# A Nanobody at the Strand and Loops of a YCII-Related Domain

A tryptophan sits in the loop that joins a short helix to a β-strand in the YCII-related domain-containing protein of Azospirillum baldaniorum. Around it lies a mixed surface of hydrophobic side chains, charged groups and accessible backbone. This is the site addressed by a nanobody (VHH) of 113 residues.

Target sequence, possibly one domain of the full protein: MIWAIWCKDSGRAAAIRSQFGKDHSAYLTASPLPILMAGPLTGDDGEGSAGSLILVEADSRGAVEAFVSGDPFAVHGVWESFEVQAFRMSRKNL

Starting nanobody: DVQLVESGGGLVQPGGSLRLSCAASESSIRRFNVAWYRQGPGEQRELVAVIYIGGQIEYADSVKGRFTISRDNAKNMVYLLMSNLRPEDTAVYYCNRSVADPWGQGTQVTVSS

In silico complex, binder last:
Amino acid sequence: MIWAIWCKDSGRAAAIRSQFGKDHSAYLTASPLPILMAGPLTGDDGEGSAGSLILVEADSRGAVEAFVSGDPFAVHGVWESFEVQAFRMSRKNL
Amino acid sequence: DVQLVESGGGLVQPGGSLRLSCAASESSIRRFNVAWYRQGPGEQRELVAVIYIGGQIEYADSVKGRFTISRDNAKNMVYLLMSNLRPEDTAVYYCNRSVADPWGQGTQVTVSS
């Protein structure tokens, strides 16, 4: 099953996101869950960072929550919160 | 909507201990950062401790070694164990996930002989 993960940046993210970016990238690269897409969310002008959007395959919500909680961005407070929702891909044009 | 409710405050002598509780409703505590703040009489709120989603912890320098923050996901609770309390720790204590969110009622801690 595919799951959508919406992570919100904290007020500290602008100061520390670049510090942990390589660790975060390495965490995603080593993921035991297949990642279908991932990227930063931005402001409406395409500038800055507001969070992260990640699509993964997993057997349960619990597996997704454990995965996102282990991310360096969760560990070091780049993200302030996350939401997880089951997703069905009815259209893909990328 | 997430609501956090503080409890466990009281009157304690210098050198004493208290454990504060932060109870969450409507949402799992594991999905957001939780922080304790305090506000003394006539003072601004200050950060005391934070526990991040991934379990990392940070403390204000004034409370390091005396205070311990912890999270119990099964009970949906965050705790602040305060040890070796001093008169300057007297404040209303608040827990919150974001300073942009509404503040709760808080819980009064008074350290006095």

All structures here are models, and every effect on binding is a prediction computed from them, with nothing measured. Numbering runs sequentially along each chain and follows no antibody scheme.

The starting nanobody meets the target through CDR1 (R30 to N33) and CDR2 (Y52 to Q56). Each variant makes one swap in the parent, the best design at that point, and is compared with it.

## I53T

The binder's I53, in CDR2, rests against target residues S69, A74, W79, S81 and F82. With threonine in its place, predicted affinity decreases sharply, and the model finds no reliable binding position. Threonine keeps the β-branch but is smaller and more polar, probably a poor match for this largely hydrophobic patch.

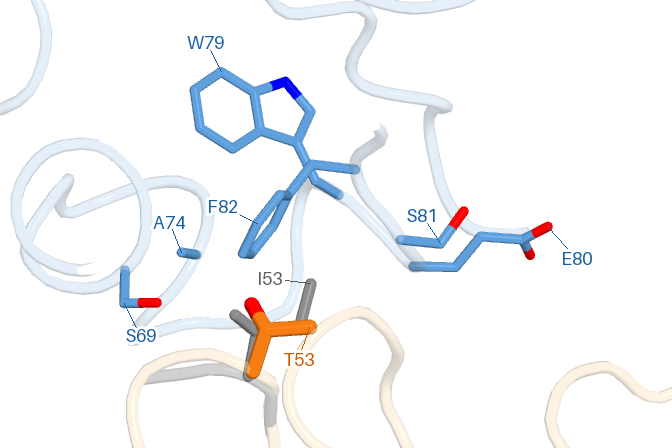
I53T near target residues A74, W79 and F82, with the old side chain in gray, the new one in orange and the target's residues in blue. The close-ups each come from a single predicted structure, whose polar contacts are dashed; only those that persist from model to model count as bonds in the text.

## I53L

Leucine now replaces the same isoleucine beside the target's W79 and F82. This variant also ranks far worse and lacks a trustworthy pose. The two side chains are hydrophobic isomers that branch at different carbons, so the site appears to select for shape as well. I53 stays.

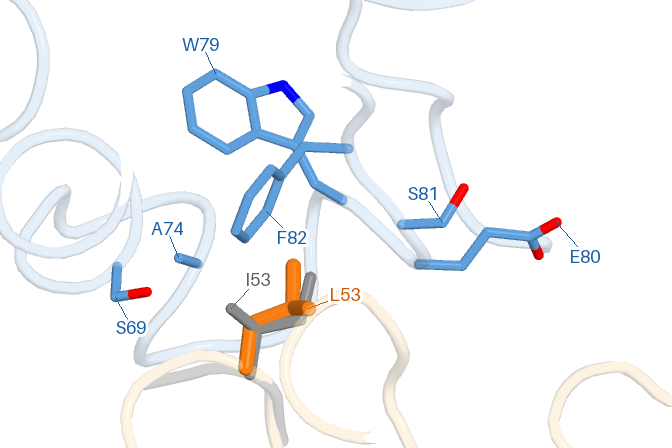
I53L with target residues S69, A74, W79 and F82.

## G54I

The neighboring CDR2 residue, G54, makes a backbone-to-backbone hydrogen bond with the target's A74. Swapping it for isoleucine brings a large predicted loss. No dependable complex emerges, so the cause is an inference: the close backbone approach may leave no room for a side chain, or may need a conformation that glycine adopts most easily.

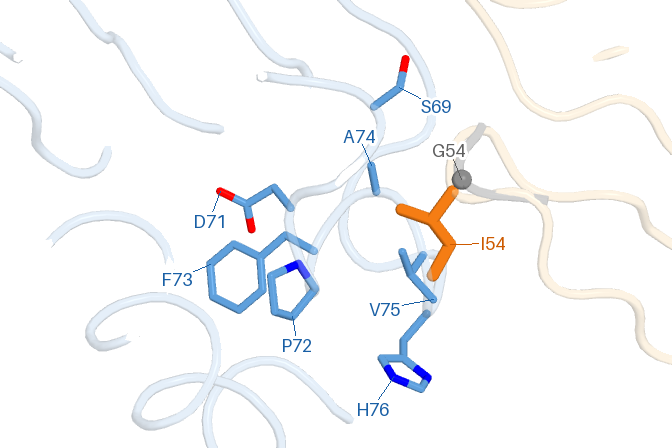
G54I laid onto the parent's pose, near target residues S69, A74 and V75.

## F32Y

In CDR1, F32 lies against S81 of the target strand. Tyrosine adds a hydroxyl to the ring, and the variant ranks better, becoming the parent. Y32 keeps the S81 contact, while the binder's R31 gains a further hydrogen bond to the backbone of target F82. The hydroxyl has no evident partner on the target, so the benefit may come from a subtle reseating of the loop.

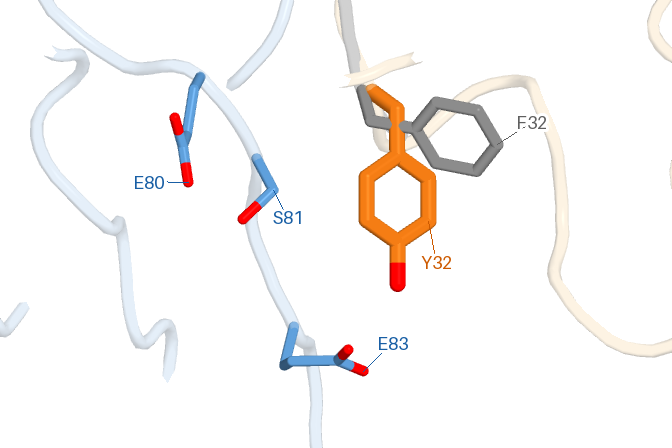
F32Y beside target residues E80, S81 and E83.

## Y32D

Aspartate replaces the binder's new tyrosine over target S81. Predicted affinity falls steeply, and the model cannot place the nanobody with confidence. The swap removes the ring and brings a negative charge near the target's E80 and E83, and either change could contribute.

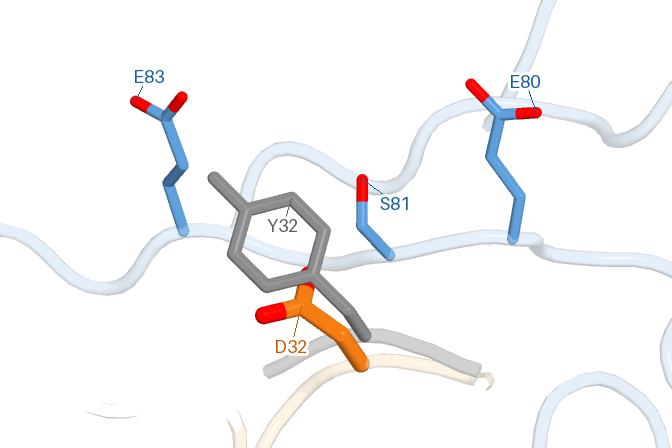
Y32D with the target strand at E80, S81 and E83.

## R31Y

The binder's R31 forms a salt bridge with target E83, leans on F82 and hydrogen-bonds to the F82 backbone. Tyrosine here gives a large predicted gain and is carried forward alongside Y32.

Y31 retains the backbone pairing and contact with F82, and it also lies against the helical target residue E65 and hydrogen-bonds to it. The salt bridge and the extra bond to the F82 backbone disappear, as does the binder's I53 contact with S69. A rigid ring linking strand and helix seems to be worth more than a flexible arginine's ion pair.

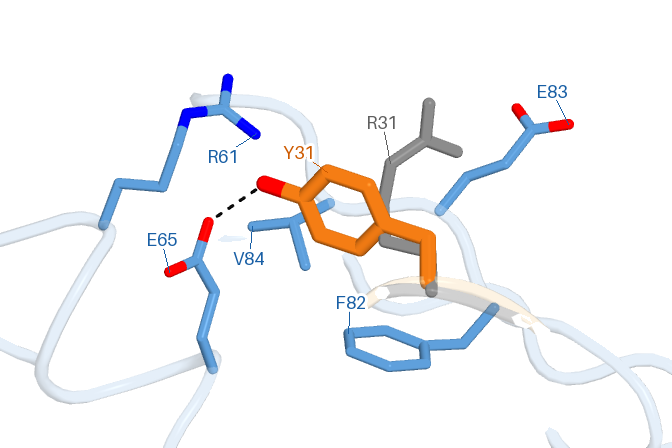
R31Y among target residues R61, E65, F82 and E83.

## Y52Q

In the current parent, Y52 of CDR2 hydrogen-bonds to the target's R12 and covers V75, H76 and G77. The glutamine variant ranks far worse. Only the V75 contact survives, which suggests that a flexible amide cannot replace a broad ring with a hydroxyl at its tip.

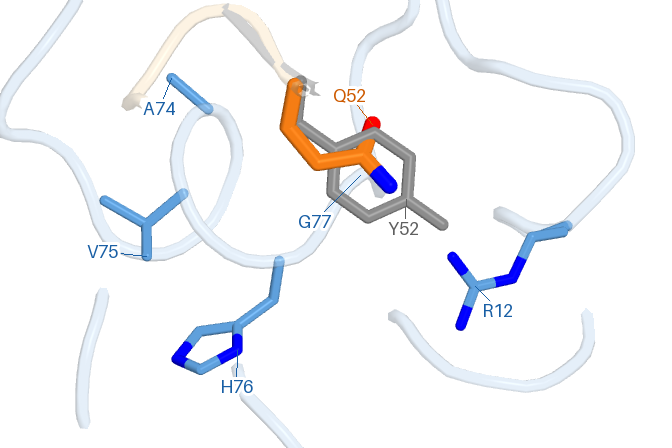
Y52Q near target residues R12, V75, H76 and G77.

## G54I with Y31 and Y32

Isoleucine again replaces the binder's G54, the backbone partner of target A74, this time in the parent with both CDR1 tyrosines. The predicted loss is again large, and the pose remains uncertain. The changes in CDR1 evidently do not relieve the constraint on CDR2.

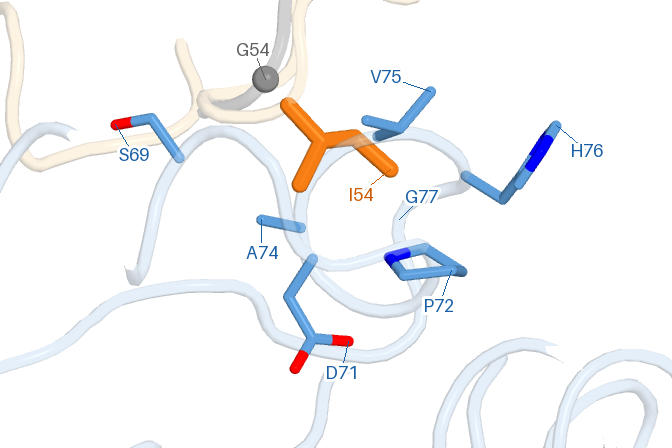
G54I laid onto the pose of the Y31/Y32 parent, near target residues A74, V75 and H76.

## Y52R

Arginine takes the place of the binder's Y52, which spans target R12 and the V75 to G77 stretch. Predicted affinity decreases greatly. R52 touches G77 but sets its positive charge near R12, and the binder's G54 loses its bond to A74, although I53 regains S69. Repulsion probably adds to the cost of removing the ring.

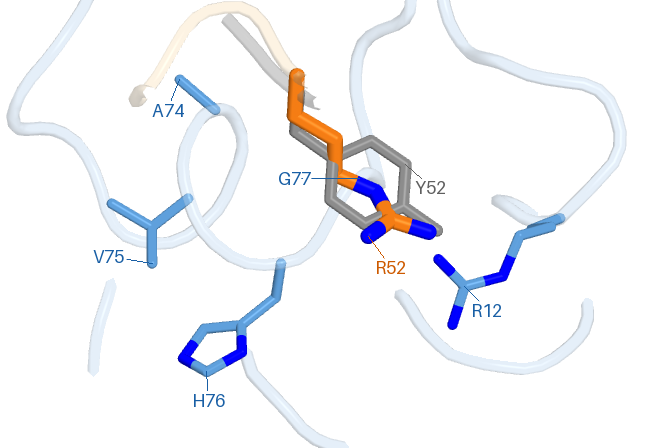
Y52R with target residues R12, H76 and G77.

## G54V

Valine, one carbon smaller than isoleucine, replaces the binder's G54 where it bonds to target A74. The variant ranks far below the parent and yields no credible binding arrangement. Trimming the side chain this far appears insufficient to accommodate it.

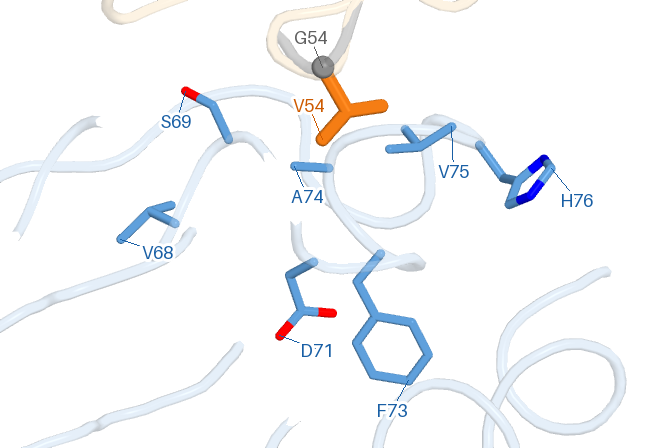
G54V laid onto the parent's pose, near target residues S69, A74 and V75.

## Y32I

Isoleucine offers a nonaromatic hydrophobic alternative to the binder's Y32 against target S81. The result is a clear predicted loss. I32 only grazes E80 and S81, and the binder's R97 comes near the like-charged K8 of the target. A branched side chain seems to cover this strand less well than a flat ring.

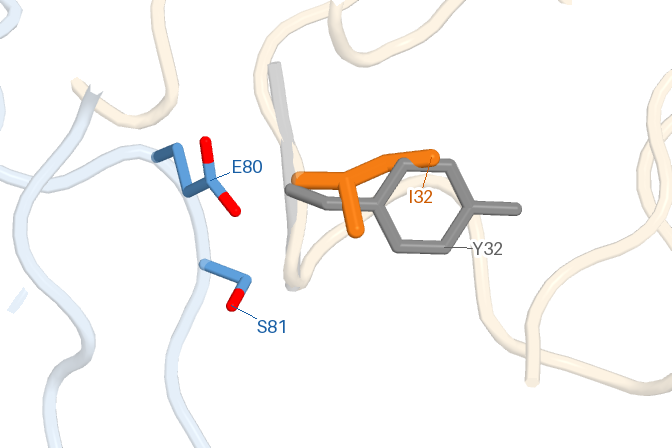
Y32I beside target residues E80 and S81.

## A100S

The binder's A100, in CDR3, has no persistent contact with the target. With serine there, predicted affinity is essentially unchanged. S100 finds no steady partner either, as is reasonable for a small swap away from the interface, and the parent keeps alanine.

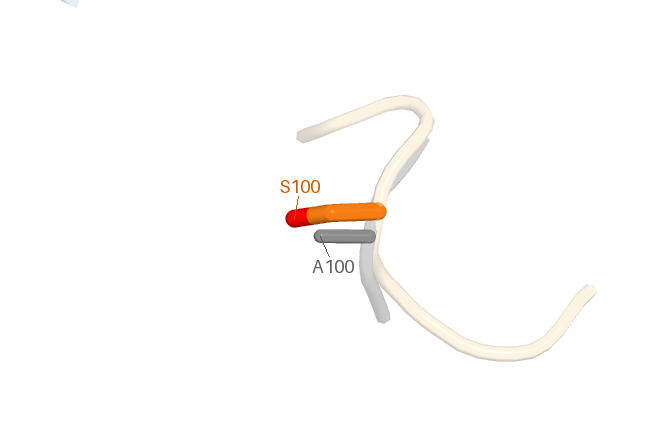
A100S, with no target residue close enough to be drawn.

## N33I

N33 of CDR1 hydrogen-bonds to the backbone of target W79, pairs its own backbone with E80 and rests against that residue. Isoleucine causes a large predicted loss. The E80 interactions persist, but the bond to W79 is gone, and the binder's Y52 loses touch with H76. The asparagine amide probably satisfies a backbone group that a hydrocarbon side chain cannot.

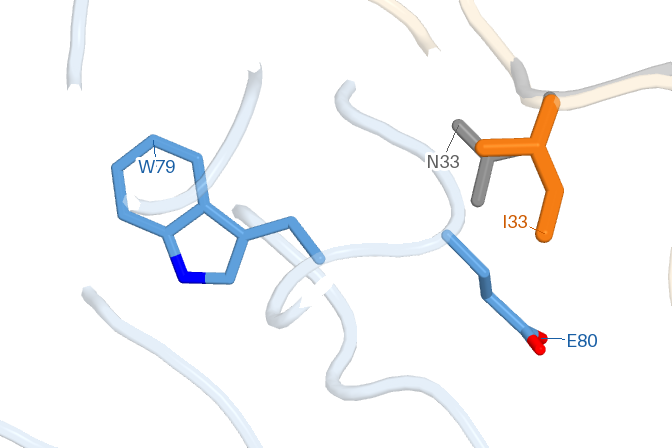
N33I with target residues W79 and E80.

## G54L

Leucine, which branches farther from the backbone than valine or isoleucine, replaces the binder's G54 opposite target A74. It too ranks far worse, with no well-defined pose. The difficulty therefore seems to extend beyond β-branching to side-chain bulk or backbone geometry.

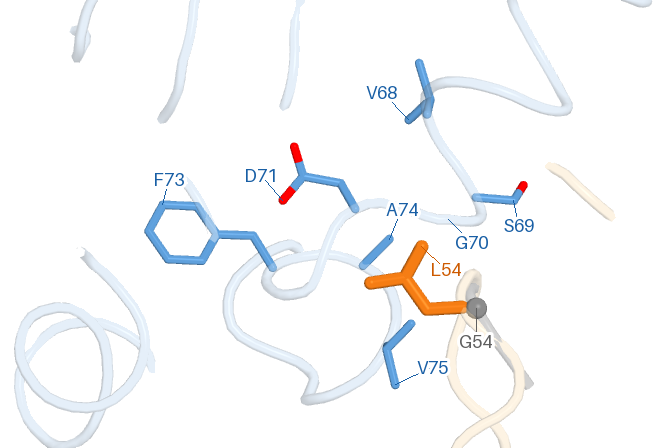
G54L laid onto the parent's pose, near target residues S69, G70 and A74.

## Y32A

Alanine cuts the binder's Y32, the ring over target S81, down to a methyl group. Predicted affinity drops heavily, and no convincing complex forms in the model. Since alanine adds no charge, losing the ring appears sufficient to do the damage. Isoleucine, with its milder loss, may supply some of the missing bulk.

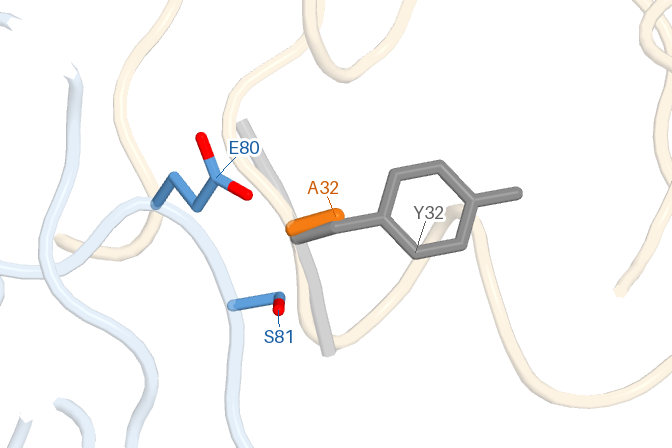
Y32A beside target residues E80 and S81.

## Y52P

Proline replaces the binder's Y52, the partner of target R12, V75, H76 and G77. This variant ranks far worse, and its placement is unreliable. Like glutamine and arginine, proline lacks the aromatic ring and hydroxyl, and it may also distort the backbone leading into I53 and G54.

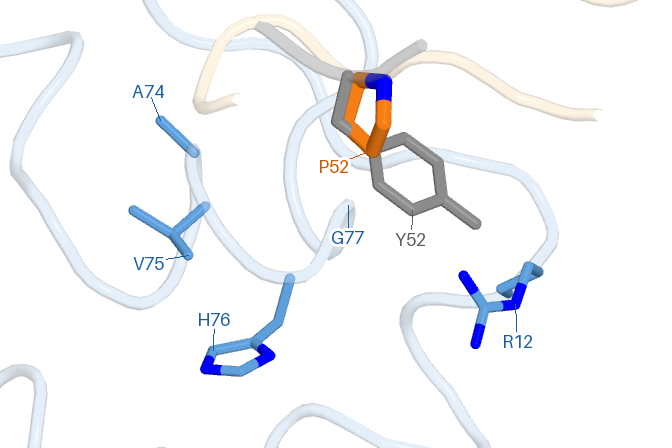
Y52P near target residues R12, V75, H76 and G77.

## Q56G

Q56 of CDR2 lies against the target's V75. Glycine removes the side chain, and predicted affinity increases, so the swap is kept. G56 only brushes V75, and the contacts do not explain the gain. One possibility is that glycine lets the CDR2 turn settle with less strain.

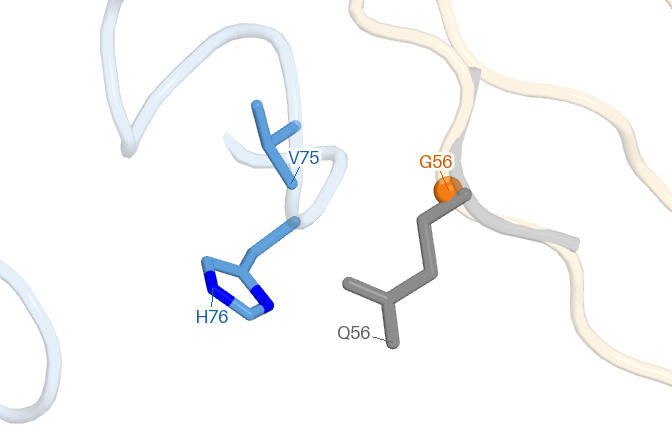
Q56G beside target residues V75 and H76.

## The resulting design

The best design combines R31Y, F32Y and Q56G, and it ranks far better than the start. Its interface is modelled with confidence and includes salt bridges from the binder's R30 to target E65 and from the binder's E58 to target R12.

Final nanobody: DVQLVESGGGLVQPGGSLRLSCAASESSIRYYNVAWYRQGPGEQRELVAVIYIGGGIEYADSVKGRFTISRDNAKNMVYLLMSNLRPEDTAVYYCNRSVADPWGQGTQVTVSS

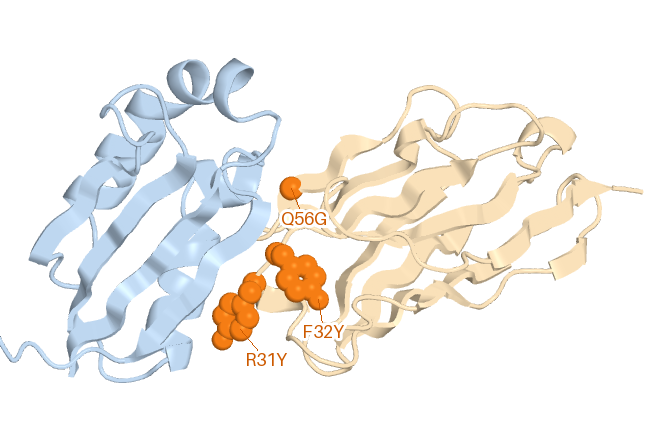
The final complex, with the target in pale blue, the binder in pale orange and the side chains that differ from the start as orange spheres.

## What this target wants from a binder

Along the target strand, the predictions favor backbone pairing supported by aromatic side chains. The binder's Y31 bonds to the F82 backbone and reaches E65, while position 32 does best with a ring over S81, tyrosine ahead of phenylalanine. N33 pairs with E80 and offers a polar side chain to the W79 backbone.

In CDR2, they favor tyrosine at 52 to span R12 and V75 to G77, isoleucine at 53 against A74, W79 and F82, and glycine at 54 for the close approach to A74. Glycine is also preferred to glutamine at 56, for less certain reasons.

The swaps predicted to be costly remove the ring at 32 or 52, put a positive charge at 52 beside R12, replace the amide at 33 with a hydrocarbon, reshape the side chain at 53, or add hydrophobic bulk at 54.